User: The target is a DUF2185 domain-containing protein from Bacteroidales.

Target sequence: MKLKEEQKNKSVLTTSYVLTNGSPVTFVLYDEDGDWQLFGEEDVTDDEDAYLVSVDEILEMEPALRKLPDLQPGQAATREKDSTRWFIVEEEK

Starting minibinder sequence: SDREIARILKDVKDRQSRNPGRGYRITANILESLLEIFDSGGGVEDLTPNRLALVDYFVEQYERRRRRQ

The predicted pose of the binder on its target:
Amino acid sequence: MKLKEEQKNKSVLTTSYVLTNGSPVTFVLYDEDGDWQLFGEEDVTDDEDAYLVSVDEILEMEPALRKLPDLQPGQAATREKDSTRWFIVEEEK
Amino acid sequence: SDREIARILKDVKDRQSRNPGRGYRITANILESLLEIFDSGGGVEDLTPNRLALVDYFVEQYERRRRRQ
Repeated sequence: MKLKEEQKNKSVLTTSYVLTNGSPVTFVLYDEDGDWQLFGEEDVTDDEDAYLVSVDEILEMEPALRKLPDLQPGQAATREKDSTRWFIVEEEK
Repeated sequence: SDREIARILKDVKDRQSRNPGRGYRITANILESLLEIFDSGGGVEDLTPNRLALVDYFVEQYERRRRRQ
């Protein structure tokens, strides 16, 4: 699944760092349940940092997400904050 | 009910925790934080609008999984 092909009004999980502080999205997970998690480099330890936005909103805020590769459920992708080139992350321990 | 919601959130958290990656860890941390509200005697009426939206998000994830069996 490519994020840019997802339903525009679908809710995705992100952070206040991305939404409010303008932090780049550098990590994406397409989880086993078909939901999207979109994080910057900041660690997230509780619900106070977590927010929901629409696919349409996050694609507009972070254009690099339009270059996200096709992900299977459970796959993640990362990029350096100054690059639009995504790398699929292998399953980690 | 508050009990049922807490049970659902715990199930979602436990499933997320089975996976080792960063996104799953962060999601499990968020769920644990939400669960602490219920564990301290709180309920749905004590949730901020954002926390309620997060609870609804995870409850919907759980319900979609159940429908796929």

Nothing here is measured: all structures and effects on binding are computed predictions.

The first design makes the swaps P20R/I30Y/N50V/R65K in the binder. Its loop residue Pro20 grazes target Lys93, and Ile30 in helix 2 rests against target Val44, Asp47 and Ala50. In helix 3, Asn50 touches target Tyr51 and hydrogen-bonds to the Ala50 backbone, while Arg65 forms a salt bridge with target Asp33. How does it fare?

Advisor: It is expected to be a much weaker binder, so the starting design remains the baseline. Arg20 makes a backbone hydrogen bond with target Glu92, and Tyr30 extends to target Leu13 and Asp46. However, Val50 loses the hydrogen bond to target Ala50, and Lys65 scarcely reaches target Asp33. Lost polar contacts may outweigh the gains, but no single swap can be blamed.

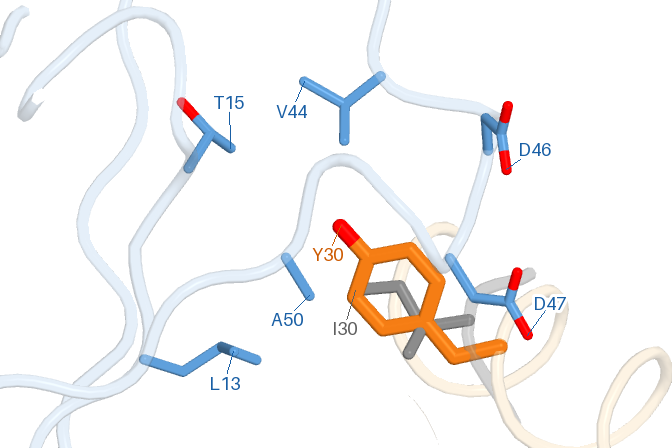
I30Y beside target Leu13, Val44, Asp46, Asp47 and Ala50, with the old side chain gray, the new one orange and target residues blue. Each close-up shows one of several predicted models, with close polar atoms joined by dashes; the description keeps to bonds found in a majority of the models.

User: What about N50R alone, replacing the asparagine that meets target Ala50 and Tyr51?

Advisor: The calculation favors it, and N50R enters the baseline. Arg50 keeps those contacts, adds a hydrogen bond to the target's Asp47 backbone and forms salt bridges with Asp47 and Glu48. A long, positive side chain probably suits this acidic loop because it can pair with carboxylates while still donating hydrogen bonds to the backbone.

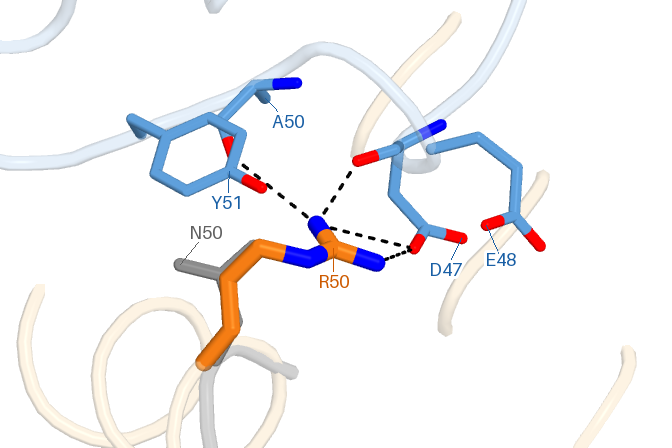
N50R with target Asp47, Glu48, Ala50 and Tyr51.

User: Binder Ser33, in helix 2, lies against target Asp46 and hydrogen-bonds to Asp47. What does S33G do?

Advisor: Predicted binding is about the same, and the baseline keeps serine. Gly33 only brushes target Asp47, while binder Ile30 gains contact with target Leu13. The serine's hydrogen bonds seem to add little net benefit, perhaps because water can replace them.

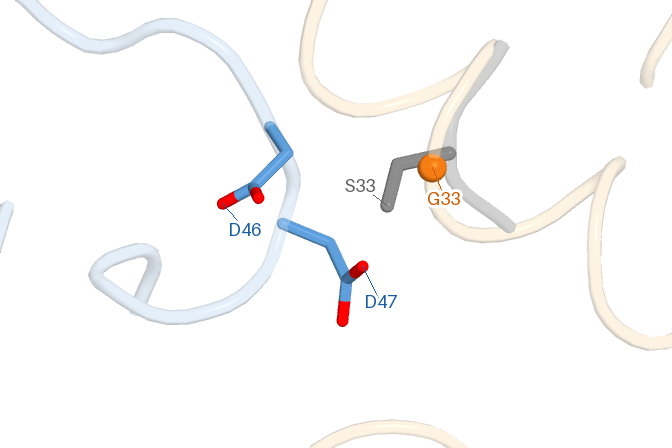
S33G with target Asp46 and Asp47.

User: R15L changes a helix 1 arginine that has marginal contact with target Asp33. Does it matter?

Advisor: The calculation has no real preference, so Arg15 stays. Leu15 makes no lasting contact with the target, and there is probably little to lose here in this baseline.

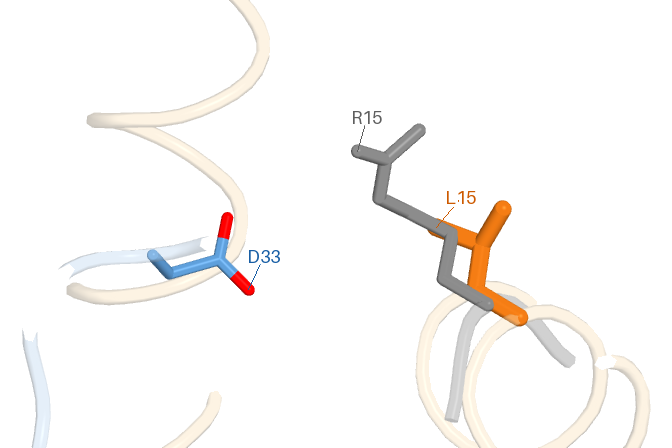
R15L with target Asp33.

User: In binder helix 3, Gln61 touches target Asp33 and hydrogen-bonds to Asp35. How does Q61E compare?

Advisor: This design is expected to be a weaker binder and is set aside. Glu61 still touches target Asp33, but places a negative charge near Asp31, Asp33 and Asp35. With the shape almost unchanged, repulsion and the loss of a hydrogen-bond donor are the likely causes.

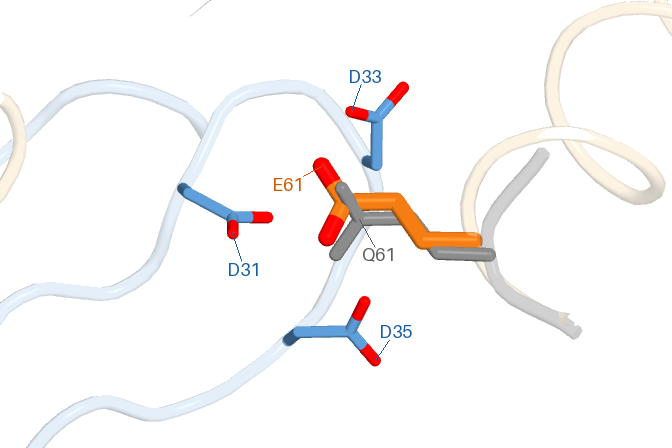
Q61E with target Asp31, Asp33 and Asp35.

User: Consider T27L/I30G/R50Q/R65I. In binder helix 2, Thr27 hydrogen-bonds to target Gln37, and Ile30 sits on target Val44, Asp47 and Ala50. In helix 3, Arg50 pairs with target Asp47 and Glu48, and Arg65 with target Asp33. What happens?

Advisor: It is strongly disfavored by the calculation, and none of the swaps is kept. The binder cannot be placed reliably on the target, so there are no new contacts to describe. Removing packing, hydrogen bonding and positive charge together plausibly costs too much, though the effects cannot be separated.

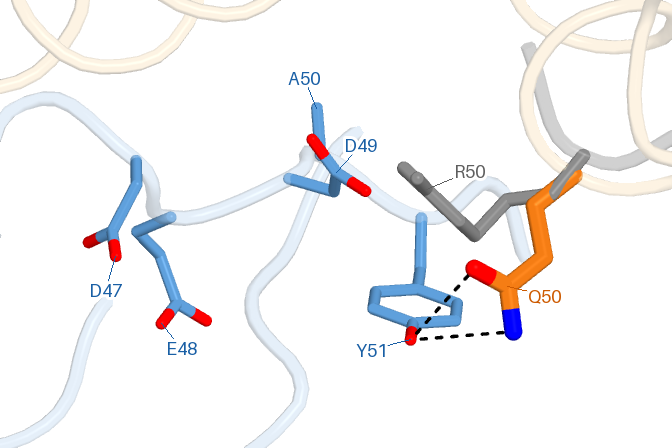
R50Q with target Asp47, Glu48, Ala50 and Tyr51.

User: And P20D? In the baseline, this loop proline just grazes target Glu91.

Advisor: Expected binding is essentially unchanged, and proline stays. Asp20 finds no steady partner, and binder Tyr24 loses contact with target Asp31. Position 20 seems too peripheral for the added charge to matter much.

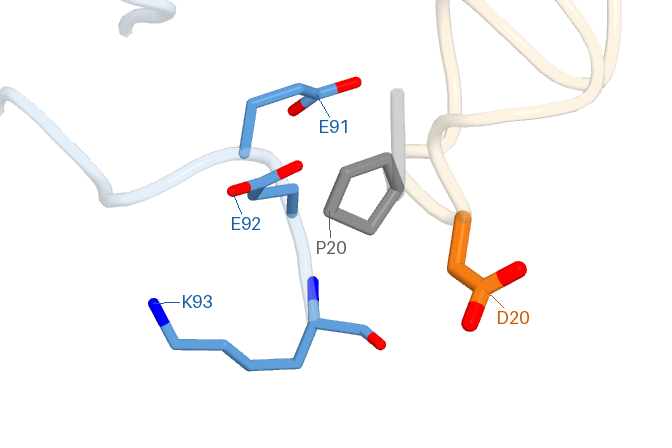
P20D with target Glu91, Glu92 and Lys93.

User: Binder Arg22, in helix 2, leans on target Phe27 and hydrogen-bonds to the Gly40 and Glu42 backbones, while its own backbone bonds to target Glu91. What comes of R22D?

Advisor: It comes out about level in the calculation and is not adopted. Asp22 retains only a glancing contact with target Phe27, and binder Tyr24 again leaves target Asp31. The contacts do not explain why these losses are tolerated.

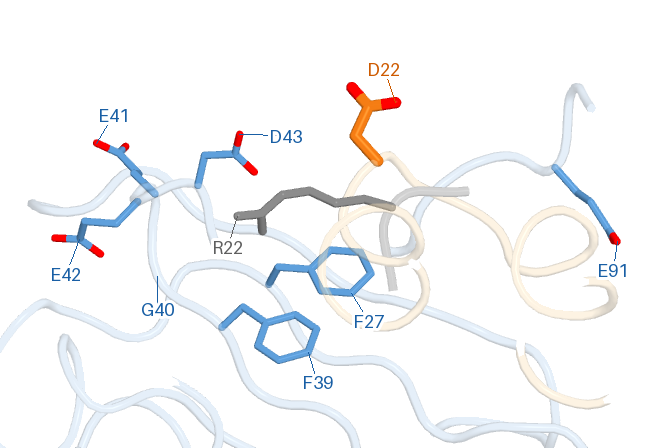
R22D with target Phe27, Gly40, Glu42 and Glu91.

User: L34K replaces a helix 2 leucine that rests against target Asp47. What is predicted?

Advisor: A far weaker binder is expected, so Leu34 stays. No dependable bound arrangement emerges. Although lysine could in principle pair with aspartate, the leucine may be needed for hydrophobic packing that holds the binder's helices in position.

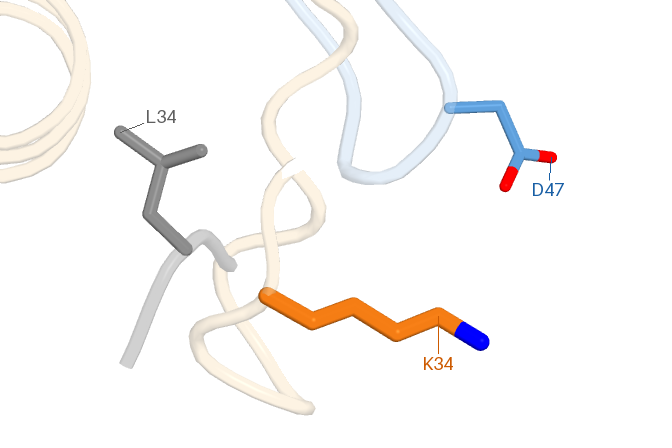
L34K with target Asp47.

User: What about Q61R, at the helix 3 glutamine that meets target Asp33 and Asp35?

Advisor: The design is neither favored nor disfavored by the calculation, and Gln61 remains. Arg61 forms salt bridges with target Asp31, Asp33 and Asp35, while binder Tyr57 loses contact with Asp35. The cost of stripping water from the charges and restraining a flexible side chain may cancel the attraction.

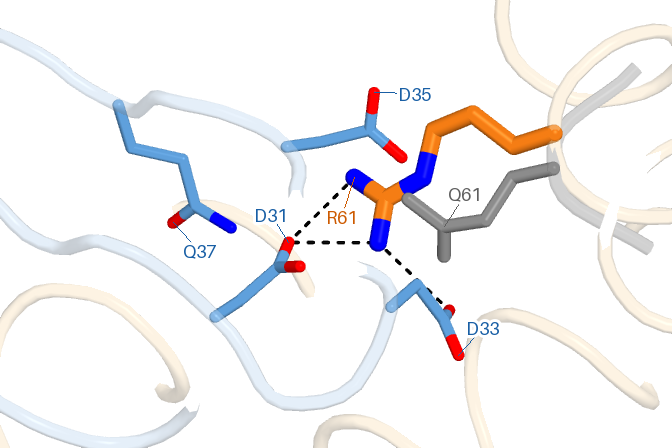
Q61R with target Asp31, Asp33 and Asp35.

User: Take N19R/P20N/Y57H/E63R. In the binder's loop, Asn19 has no steady target partner and Pro20 grazes target Glu91. In helix 3, Tyr57 lies against target Ser11, Asp35 and Leu52, while Glu63 has no lasting target contact. How does this design do?

Advisor: It is expected to be a stronger binder, and all four swaps join N50R in the baseline. Arg19 forms a salt bridge with target Glu32, and His57 still touches target Asp35 and Leu52, though not Ser11. Asn20 only skims target Glu91, and Arg63 has no steady target partner. The new bridge and a more positive charge facing an acidic target may both help, but no swap is isolated.

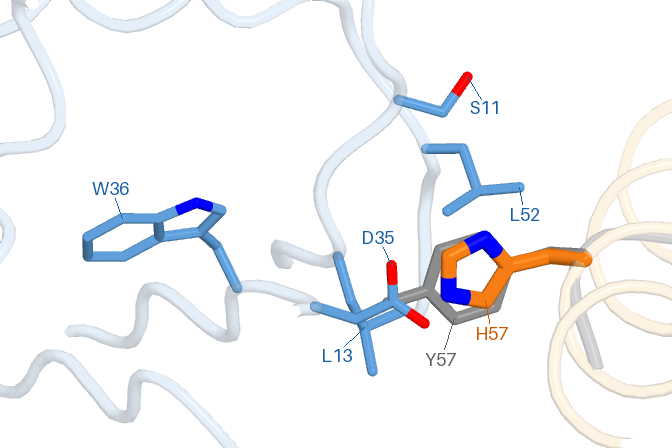
Y57H with target Ser11, Asp35 and Leu52.

User: Binder Gln61 still touches target Asp33 and hydrogen-bonds to Asp35. What does Q61M give?

Advisor: The calculation disfavors it, leaving the baseline as it is. Met61 lies against both aspartates without the hydrogen bond, and binder Arg15 loses a salt bridge that it makes with target Asp33 in this baseline. This acidic patch appears to prefer a hydrogen-bond donor, such as glutamine or arginine.

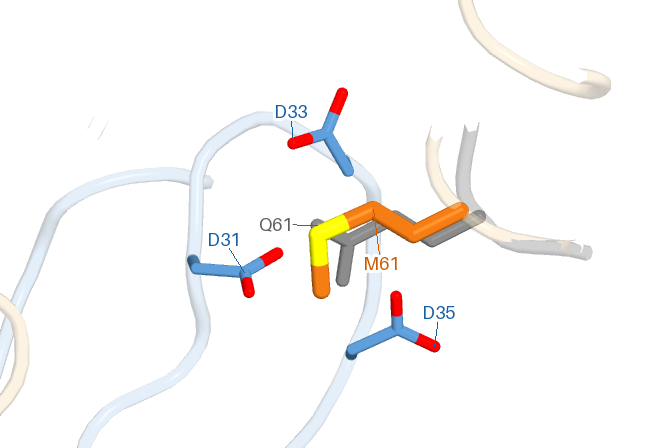
Q61M with target Asp31, Asp33 and Asp35.

User: S17A alters a helix 1 serine with no persistent target contact. What is the result?

Advisor: Predicted binding hardly moves, and the swap is not kept. Ala17 is likewise out of contact, which probably explains the indifference.

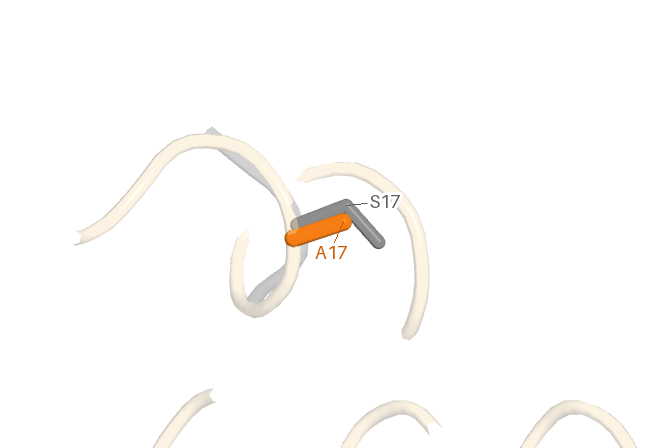
S17A, with no target residue near enough to be drawn.

User: In helix 3, binder Arg50 bridges to target Asp47 and Glu48, bonds to the nearby backbone and touches Tyr51. How does R50F fare?

Advisor: It is expected to be a much weaker binder, so Arg50 stays. Phe50 keeps only the contact with target Tyr51. Elsewhere, binder Arg19 loses its bridge to target Glu32, and binder Asn29 its hydrogen bond to target Val44. Aromatic packing apparently cannot replace arginine's charge and hydrogen bonds.

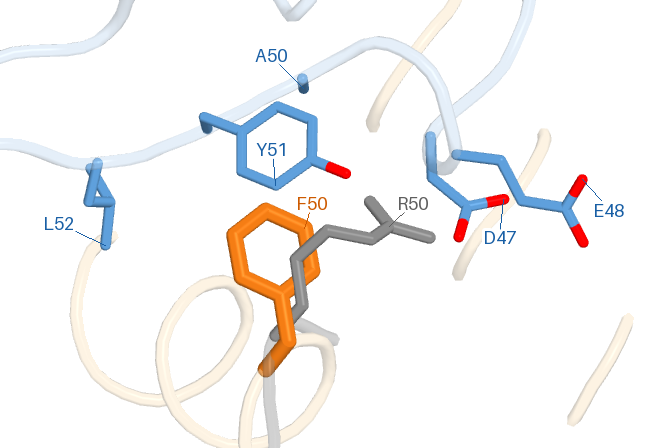
R50F with target Asp47, Glu48, Ala50 and Tyr51.

User: Binder Gln16, in helix 1, lightly touches target Gln37. What about Q16F?

Advisor: This swap is favored by the calculation and is carried into the baseline. Phe16 settles against target Asp31, although binder Thr27 loses its hydrogen bond to target Gln37. The broad ring may cover the surface better than glutamine does, even beside an acidic residue.

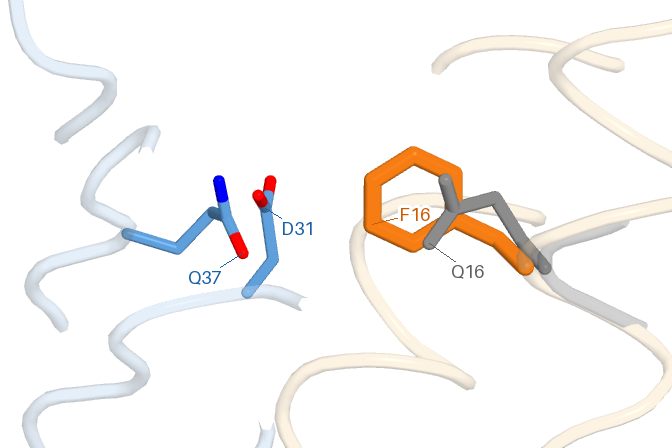
Q16F with target Asp31 and Gln37.

User: R51Q replaces a helix 3 arginine that forms salt bridges with target Asp47 and Glu48. What follows?

Advisor: The design is expected to bind about as well as the baseline, which keeps Arg51. Gln51 hydrogen-bonds to target Asp47. That may suffice because binder Arg50 already pairs with the same acidic residues.

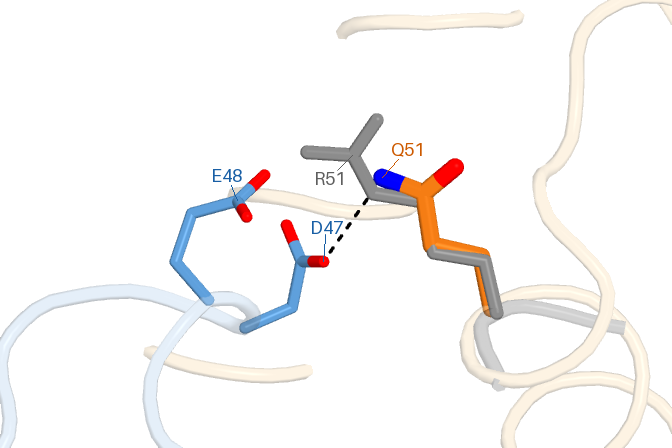
R51Q with target Asp47 and Glu48.

User: How about F16R/R50M/Q61L/R64Y? In binder helix 1, Phe16 rests on target Asp31. In helix 3, Arg50 pairs with target Asp47 and Glu48, Gln61 hydrogen-bonds to target Asp31 and Asp35, and Arg64 bridges to target Asp35.

Advisor: The calculation heavily disfavors this design, and it is dropped. Arg16 gains salt bridges with target Asp31 and Asp33, but Met50 merely touches target Tyr51, Leu61 merely touches target Asp35, and Tyr64 has no stable contact. Binder Arg68 also loses its bridge to target Asp33. The result fits the earlier nonpolar swaps at positions 50 and 61, although each swap's share is unknown.

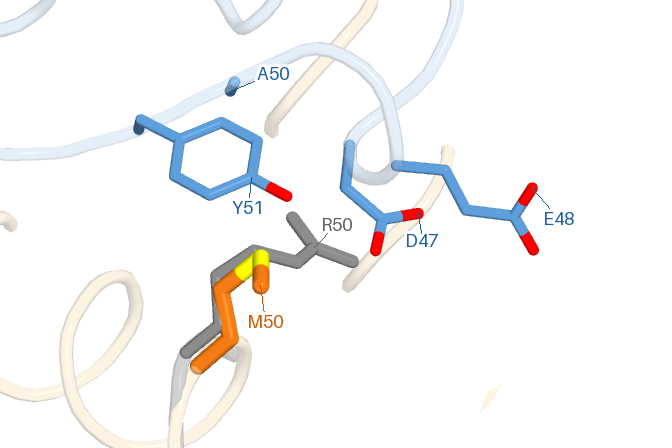
R50M with target Asp47, Glu48, Ala50 and Tyr51.

User: Binder Lys10, in helix 1, has no regular contact with the target. What does K10R do?

Advisor: It makes no appreciable difference to predicted binding, and Lys10 stays. Arg10 carries the same charge and also lacks a target partner, so the interface probably changes little.

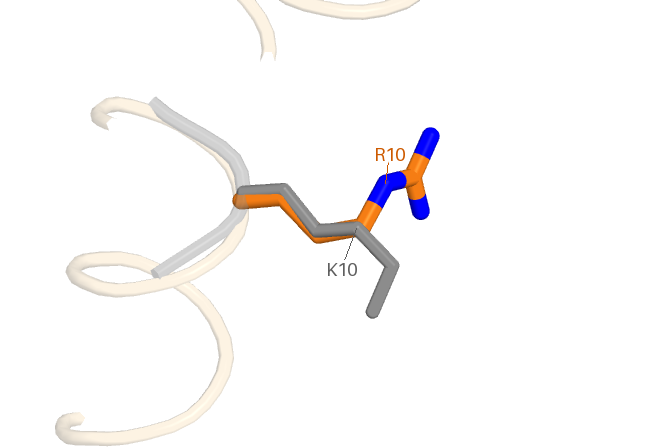
K10R, with no target residue close enough to show.

User: Consider S33G/E60D/Q61R/R63A. Binder Ser33, in helix 2, hydrogen-bonds to target Asp47. In helix 3, Gln61 bonds to target Asp31 and Asp35, while binder Glu60 and Arg63 have no steady target contacts. How does it compare?

Advisor: A weaker binder is expected, so the baseline holds. Gly33 scarcely meets target Asp47, and Arg61 bridges to target Asp31, Asp33 and Asp35. Meanwhile, binder Arg15 and Phe16 lose their contacts with target Asp33 and Asp31, respectively. S33G and Q61R are each neutral on an earlier baseline. Here Arg61 may compete with helix 1, or losing Arg63's charge may matter, but the cause is not isolated.

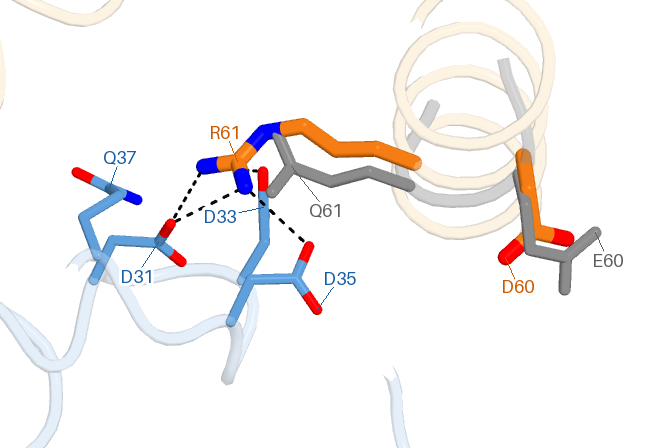
Q61R and E60D with target Asp31, Asp33, Asp35 and Gln37.

User: Which design is best overall?

Advisor: It carries Q16F/N19R/P20N/N50R/Y57H/E63R. Its interface is predicted with confidence, and it is expected to be a much stronger binder than the starting design.

Final sequence: SDREIARILKDVKDRFSRRNGRGYRITANILESLLEIFDSGGGVEDLTPRRLALVDHFVEQYRRRRRRQ

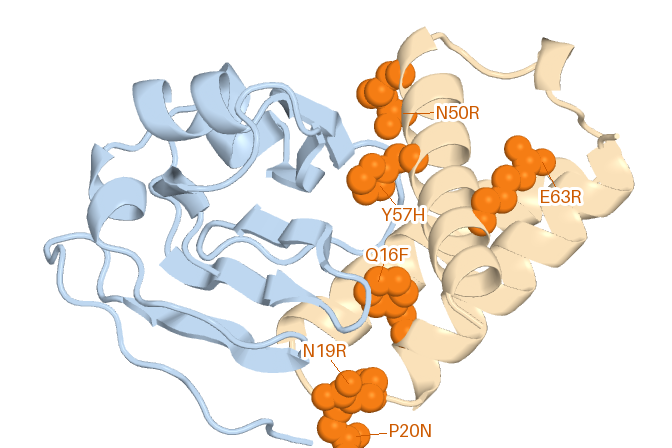
The whole final complex, with the target pale blue, the binder pale orange and side chains that differ from the start as orange spheres.

User: What does this target want from a binder?

Advisor: The predictions favor well-placed positive charges and hydrogen-bond donors facing its acidic patches. The clearest case is arginine at binder position 50, which engages target Asp47, Glu48 and the neighboring backbone. Opposite target Asp31, Asp33 and Asp35, they favor a donor at position 61, with glutamine the safer choice. Binder Arg15, Arg19, Arg64 and Arg68 form salt bridges around that patch, though their individual value is not established.

For packing, phenylalanine is favored at position 16 and leucine at 34. In the modelled interface, binder Tyr24, Ile26, Ile30, Leu54 and His57 also cover a surface that includes target Leu29, Phe39, Val44, Ala50 and Leu52. Binder positions 22, 33 and 51 each tolerate a swap that removes contacts, so a visible contact need not be an important one.

The calculation argues against nonpolar side chains at 50 or 61, a negative charge at 61 and lysine at 34. Even on this acidic target, the predicted value of a positive charge depends on where it sits and what it replaces.